User: What surface does this minibinder cover on its target, a DUF6455 domain-containing protein from Stappiaceae?

Target: MNWMNKMNERAHLMGQMLETIGAMDPDARGKCLEGELRTAASRCMCCSHTRQCAKWLQENAAGATAPFADCPNAALFKEWMQN

Starting binder: SERARIREVIRLIRKVARELRRAIRRARRAKTEAEYKDIGLDLFVIMIKLWILMRRAERLRRGREPLIRAIRRNHRKANRALRRINRAIERLNN

A model of the two together, with the target as the first chain:
Amino acid sequence: MNWMNKMNERAHLMGQMLETIGAMDPDARGKCLEGELRTAASRCMCCSHTRQCAKWLQENAAGATAPFADCPNAALFKEWMQN
Amino acid sequence: SERARIREVIRLIRKVARELRRAIRRARRAKTEAEYKDIGLDLFVIMIKLWILMRRAERLRRGREPLIRAIRRNHRKANRALRRINRAIERLNN
């Protein structure tokens, strides 16, 4: 898979993850900061669990209360999850 | 108010569009694979911001169609920039 396809796939997975766990509200913490997103993107590009991530997202399409456990951004995404 | 929500989405679209234009300018000047990949991370962030903005626009009660179109335009532009960077990286590696 070339670099562009890898980038597009992982951006889609991250978007789906954020939607699935309800962390899409930019007012959550008010602090989805440029640096935090860039750090999350870097971790996702280096992730070795993308097949498992995609499967988990399919299984949890109705929503989840925590991110995929092996996601390198799990702790960060938990911080972004707010009502 | 709904008007305030619409104005905020417009403001954020404009902000992301500026970020995208800056990334495109950087890509035109870049010479190394490391520079291209660095810009690629900025494009990743831009695409996530556009995903978030799409969901906010879709939840608006009115006025959402022009905003959705603007977000889609910027997403296509970001993807074109990503393709251009990918070709540049391939040329450096061949």
């Amino acid at each position: 898979m070339n670099w562009m396809n890898k980038m597009n796939e992982r951006a889609h997975l991250m978007g789906q993850m954020l939607e699935t766990i309800g962390a899409m509200d930019p007012d959550a913490r008010g602090k989805c900061l440029e640096g935090e997103l860039r750090t999350a993107a870097s971790r996702c590009m280096c992730c070795s669990h993308t097949r498992q991530c995609a499967k988990w997202l399919q299984e949890n399409a109705a929503g989840a209360t925590a991110p995929f456990a092996d996601c390198p951004n799990a702790a960060l995404f938990k911080e972004w999850m707010q009502n | 108010s709904e008007r305030a929500r619409i104005r905020e989405v417009i403001r954020l679209i404009r902000k992301v569009a500026r970020e995208l234009r800056r990334a495109i300018r950087r890509a035109r000047r870049a010479k190394t694979e490391a520079e291209y990949k660095d810009i690629g991370l900025d494009l990743f962030v831009i695409m996530i911001k556009l995903w978030i903005l799409m969901r906010r626009a879709e939840r608006l009660r009115r006025g959402r169609e022009p905003l959705i179109r603007a977000i889609r335009r910027n997403h296509r532009k970001a993807n074109r920039a990503l393709r251009r960077i990918n070709r540049a990286i391939e040329r450096l590696n061949n």

Model: It covers a largely helical surface where methionines and alanines lie among charged side chains. The 94-residue binder meets it with its second and third helices. All structures and outcomes here are computed, and no binding has been measured.

User: The first design makes R26E and W51R. Binder R26 has no lasting target contact, while W51 in helix 2 lies against target H12, G15, Q16 and M24. Which way does affinity shift?

Model: Upward, by prediction, so this becomes the current lead. R51 stays against target G15 and Q16, hydrogen-bonds to H12 and forms a salt bridge with E19. Arginine plausibly suits this polar patch, though the effect of binder E26, still out of contact, cannot be separated.

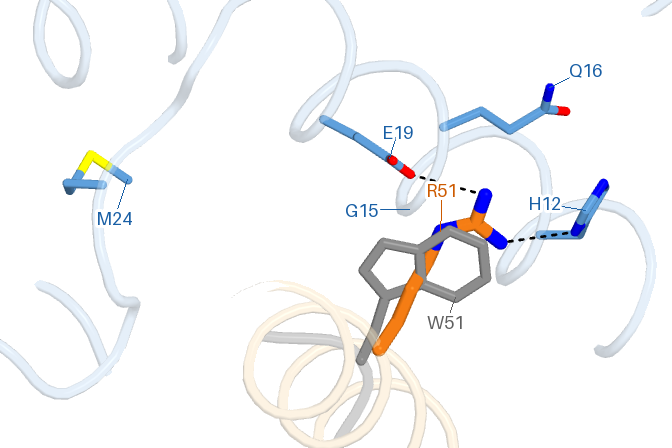
W51R beside target H12, G15, Q16, E19 and M24, with the old side chain gray, the new one orange and target residues blue. Throughout, dashed lines are the polar contacts of just the one model drawn; the discussion ignores those that don't recur across predictions.

User: Is D38Q with F44V and R55N a downgrade? Binder D38 pairs with target R38, R55 touches target E19, and F44 nestles among target M7, R10, A11, M14, A41, C44 and M45.

Model: Yes, a large predicted downgrade. V44 reaches only target M7 and A11, Q38 loses the salt bridge, and N55 shifts to target M24. An underfilled pocket and lost charge pairing probably both matter.

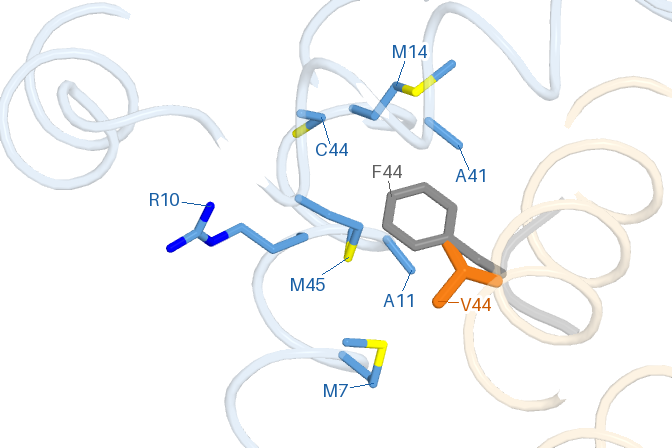
F44V amid target M7, A11, M14, A41 and M45.

User: Do M47H, I48Y and E90H cost any binding? Binder I48 rests on target A11, M14 and L37, while M47 and E90 only graze the target.

Model: Yes, predicted binding falls sharply. Y48 leaves target A11 and adds G15, L18 and M24. H47 meets target M7, and H90 has no stable partner. Tyrosine may be too bulky here, but the edits are not isolated.

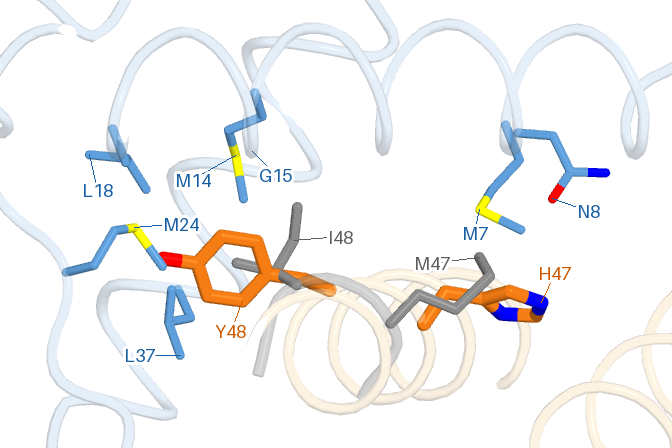
I48Y and M47H with target M7, M14, L18, M24 and L37.

User: Where does affinity go with D42L, R51M and I89A? Binder D42 and R51 pair with target R38 and E19, respectively, and I89 touches target W3.

Model: It likely drops steeply. Both salt bridges vanish, M51 settles on target A11 and H12, and A89 touches target M1 instead of W3. Nonpolar side chains cannot pair with those charges, which may explain part of the loss.

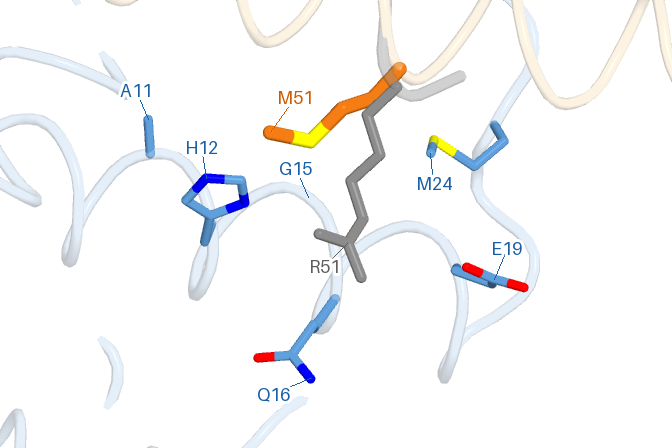
R51M near target A11, H12, Q16 and E19.

User: Should I48L alone count as a downgrade? The binder's isoleucine contacts target A11, M14 and L37.

Model: Yes, it is predicted to bind less well. Leucine retains only target M14, and binder R51 loses its hydrogen bond to target H12. The isomers are equally large, so the fit seems to depend on where the side chain branches.

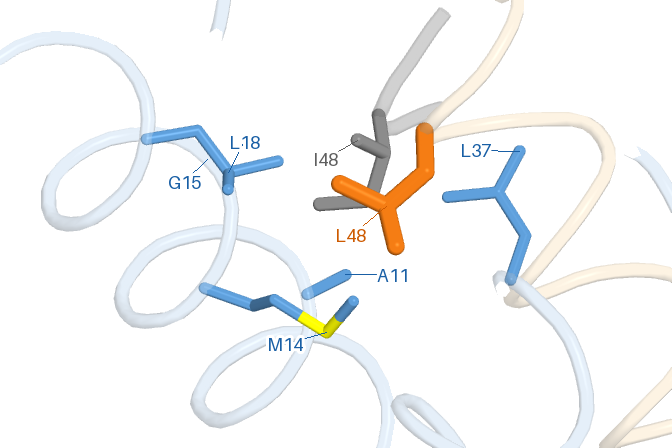
I48L among target A11, M14, G15, L18 and L37.

User: Is there a price for D42S, V45I and R51I? Binder D42 and R51 hold their salt bridges, and V45 lies on target L37 and R38.

Model: Yes, a heavy one in modelled binding. S42 hydrogen-bonds to target R38, I45 adds target A41, and I51 moves to target A11 and H12. Binder R59 picks up target E19, but apparently this cannot make up for the original charge pairs.

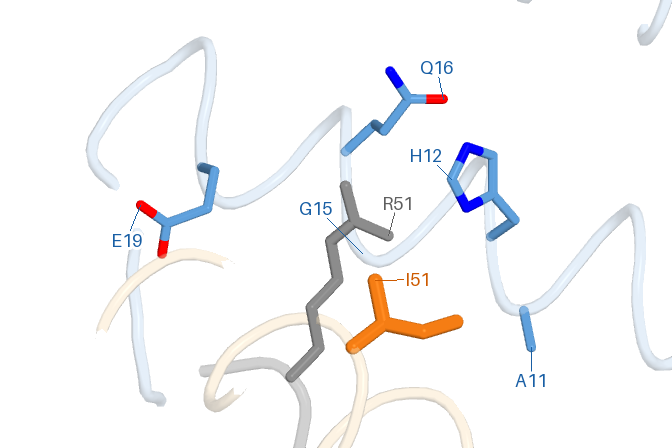
R51I beside target A11, H12, Q16 and E19.

User: Binder G40, in helix 2, just brushes target W3 and M7. Which direction does G40Y take affinity?

Model: Downward, in the prediction. Y40 presses against target W3 and hydrogen-bonds to it, but binder L82, I85 and I89 all lose that tryptophan. The new contact seems to displace more useful packing by helix 3.

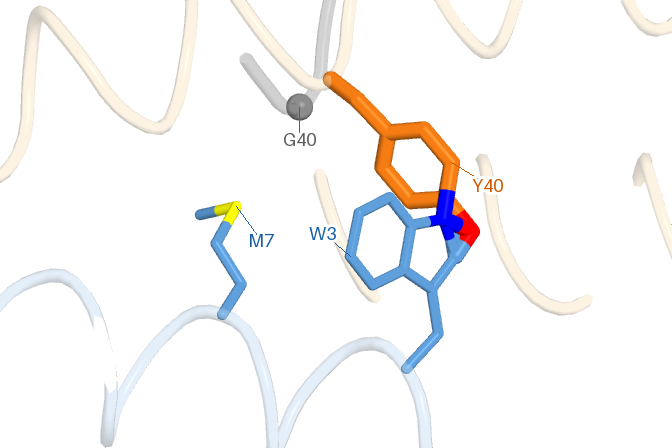
G40Y with target W3 and M7.

User: Are D42E and I85Y a step down? Binder D42 pairs with target R38, and I85 touches target W3.

Model: Yes, weaker binding is expected. E42 hardly reaches target R38, and neither Y85 nor binder L82 holds target W3. Keeping the negative charge does not preserve the salt bridge, perhaps because glutamate is too long, though either edit could cause the decline.

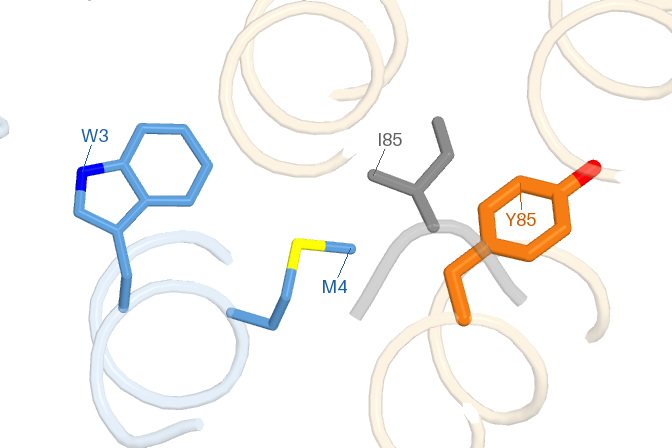
I85Y near target W3 and M4.

User: Do we give up binding with L12Y, L41Y and F44V? Binder L12 is off the interface, L41 lies on target R38, A41 and S42, and F44 fills the methionine-lined pocket.

Model: Yes, the predicted loss is large. Y12 stays out of contact, Y41 trades target A41 for M7 and M45, and V44 again keeps only target M7 and A11. Binder R51 also loses its salt bridge. The emptied pocket is a likely contributor.

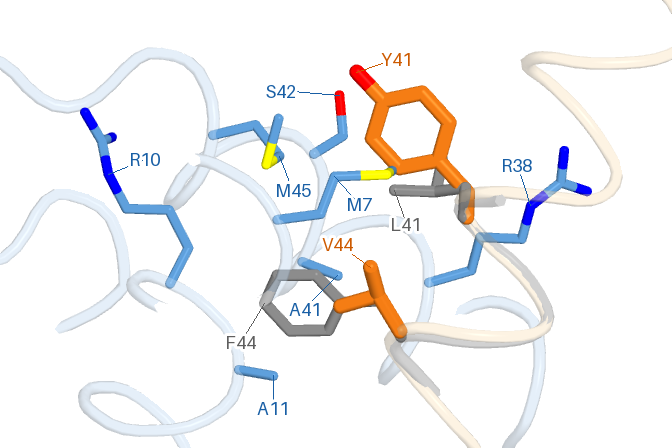
F44V and L41Y among target M7, A11, R38, A41 and M45.

User: How does affinity respond to F44L with L82E? Binder F44 occupies that pocket, and L82 touches target W3, M4 and M7.

Model: It likely falls. L44 keeps target M7, A11, A41 and M45 but misses R10, M14 and C44. E82 hydrogen-bonds to target N8 while giving up W3 and M7. Both edits reduce nonpolar packing, which is the probable cause.

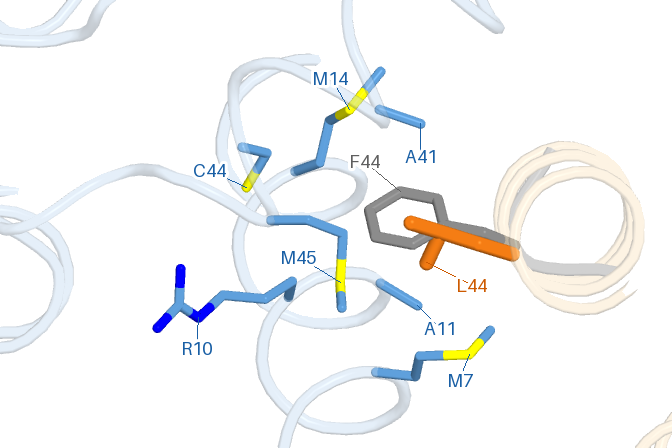
F44L amid target M7, R10, A11, M14, C44 and M45.

User: Binder N86, in helix 3, touches target M4 and hydrogen-bonds to its backbone. Is N86Q a downgrade?

Model: No, a predicted upgrade, and it becomes the current lead. Q86 contacts target N2, W3 and M4, bonding to the backbones of both W3 and M4. Binder N79 also gains a hydrogen bond to target N8. One extra methylene appears to give the amide better reach.

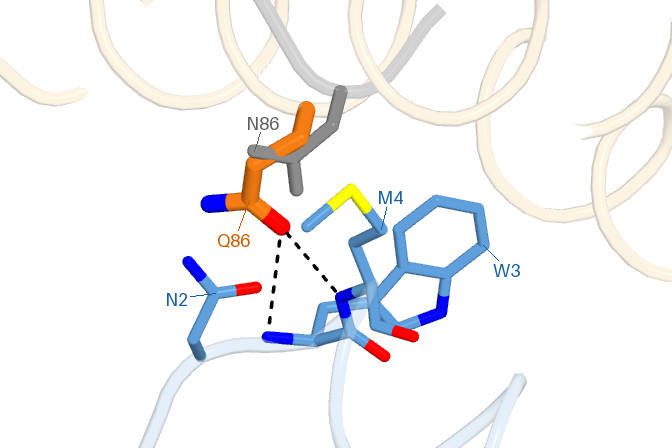
N86Q beside target N2, W3 and M4.

User: Do L41Y, R55H and Q86L cost anything? Binder L41 rests on target R38, A41 and S42, R55 pairs with target E19, and Q86 makes those backbone bonds.

Model: Yes, a great deal of computed binding. Y41 adds target M7 and M45, H55 leaves target E19 for M24, and the L86 side chain cannot hydrogen-bond. The lost polar contacts may outweigh any added packing.

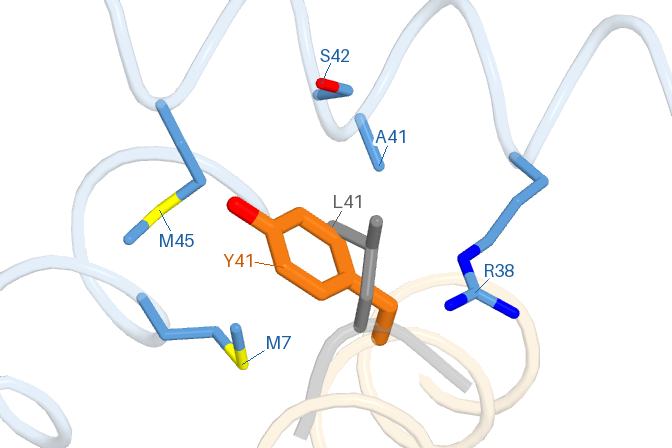
L41Y with target M7, R38, A41, S42 and M45.

User: Which way do I52R and G63K move affinity? Binder I52 touches target M24, while G63 sits in a loop with no lasting target contact.

Model: Neither way; affinity is likely about the same, and the current lead stays. R52 hydrogen-bonds to the backbone of target M24 and adds P26, while K63 remains unengaged. The extra contacts bring no evident benefit.

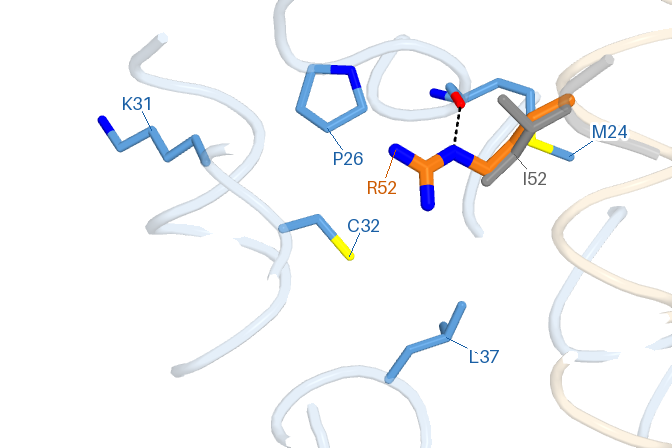
I52R near target M24, P26 and L37.

User: Is I48L a downgrade now that the binder carries Q86? I48 still sits on target A11, M14 and L37.

Model: Yes, a large one by prediction. Leucine again keeps only target M14, while binder R51 loses target Q16 and binder N79 loses target N8. This reinforces the inference that the site prefers isoleucine's shape.

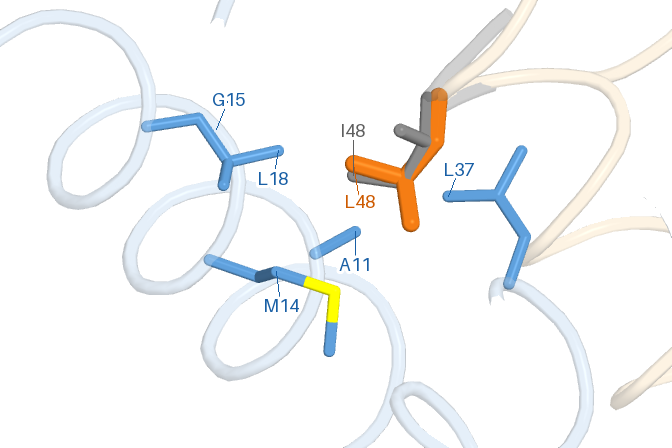
I48L beside target A11, M14, G15, L18 and L37.

User: Does V16I with Q86N sacrifice binding? Binder V16 is off the interface in helix 1, and Q86 bonds to the backbones of target W3 and M4.

Model: Yes, predicted binding weakens. I16 makes no stable target contact, and N86 merely touches target M4, with neither hydrogen bond. The shorter amide is the likelier cause.

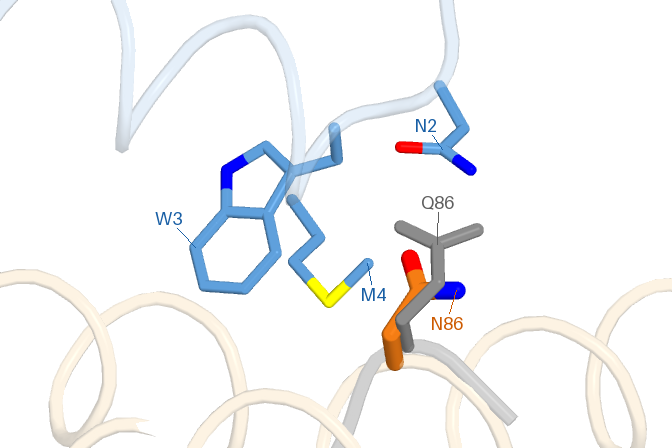
Q86N with target N2, W3 and M4.

User: Where does affinity head if Q86N comes with M47F instead? Binder M47 only skims target M7, N8 and A11, and Q86 has both backbone bonds.

Model: It is expected to stay about level, so the current lead is kept. F47 only brushes target N8 and A11, and N86 retains the bond to target M4. That bond or the phenylalanine may soften the reversion, but the contacts do not settle it.

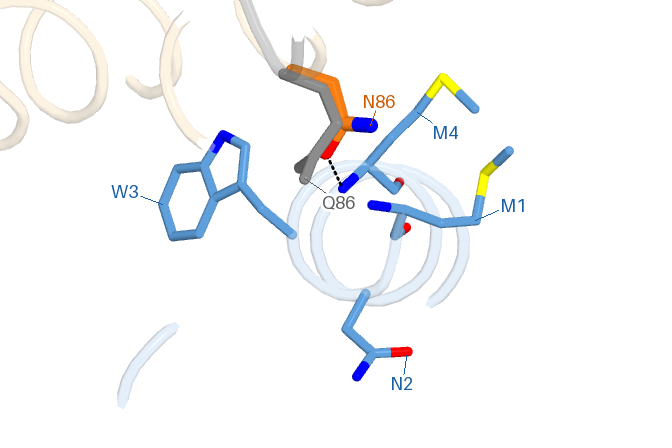
Q86N near target M1, N2, W3 and M4.

User: Should we consider I52K, R56M and N74V a downgrade? Binder I52 lies on target M24, R56 grazes target D25, and N74 has no stable target partner.

Model: No, a predicted upgrade, and all three edits enter the current lead. K52 hydrogen-bonds to the backbones of target A23 and D25 and lies against M24 and L33. Binder M56 and R59 meet target P26, while V74 stays out of contact. A better grip on this target loop plausibly outweighs binder R55's lost salt bridge, though no single edit can take the credit.

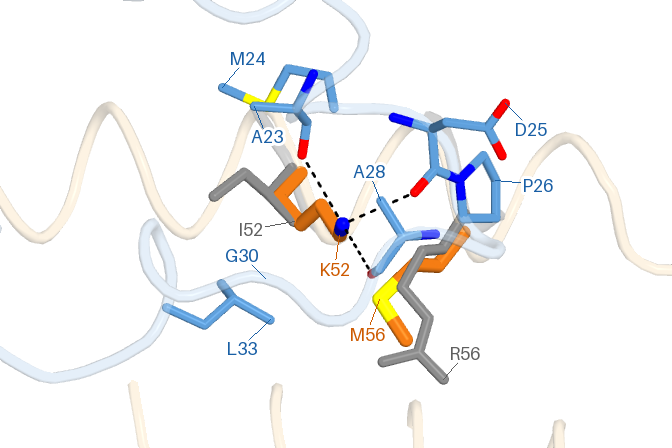
I52K and R56M beside target A23, M24, D25, P26 and L33.

User: Do I48Y and Q86T cost us binding? Binder I48 contacts target A11, M14 and L37, and Q86 bonds to target W3 and M4.

Model: Yes, the modelled loss is large. Y48 again leaves target A11 and spreads toward G15, L18 and M24, and binder K52 loses both backbone bonds. T86 hydrogen-bonds only to target M4. Tyrosine may disturb the loop contacts, with threonine's short reach adding to the loss.

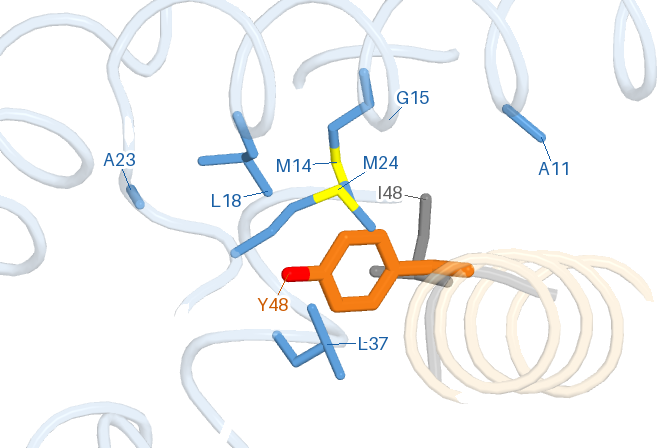
I48Y among target A11, M14, L18, A23, M24 and L37.

User: Which design comes out best overall?

Model: The one carrying R26E, W51R, I52K, R56M, N74V and N86Q. It is predicted to bind far better than the start, with a confidently modelled interface.

Final binder: SERARIREVIRLIRKVARELRRAIREARRAKTEAEYKDIGLDLFVIMIKLRKLMRMAERLRRGREPLIRAIRRVHRKANRALRRIQRAIERLNN

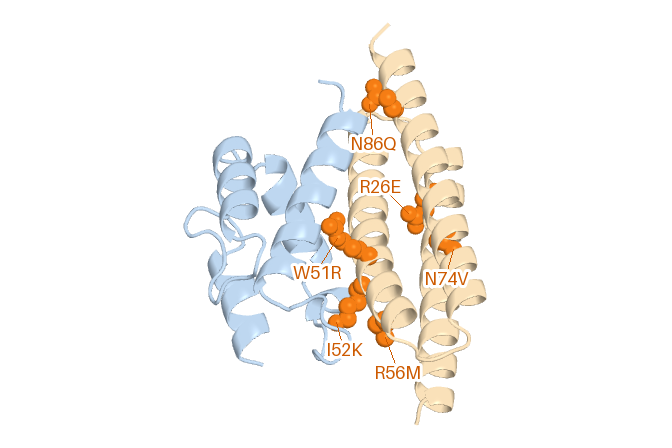
The whole final complex, with the target pale blue, the binder pale orange and side chains that differ from the start as orange spheres.

User: What does this target want from a binder?

Model: The predictions favor a closely fitted nonpolar center on binder helix 2: phenylalanine at 44 for the methionine-lined pocket and isoleucine at 48, flanked by L41 and V45. Around it they favor complementary charges, with aspartates at 38 and 42 facing target R38 and arginine at 51 facing target E19. Lysine at 52 and methionine at 56, seen only together, appear to suit the target loop.

On helix 3, they favor L82, I85 and I89 around target W3, and glutamine at 86 to reach the target backbone. They disfavor leucine at binder position 48 and tyrosine at 40. Combined edits also argue, less directly, against shrinking 44, placing tyrosine at 41 or 48, or replacing salt-bridging residues with uncharged ones.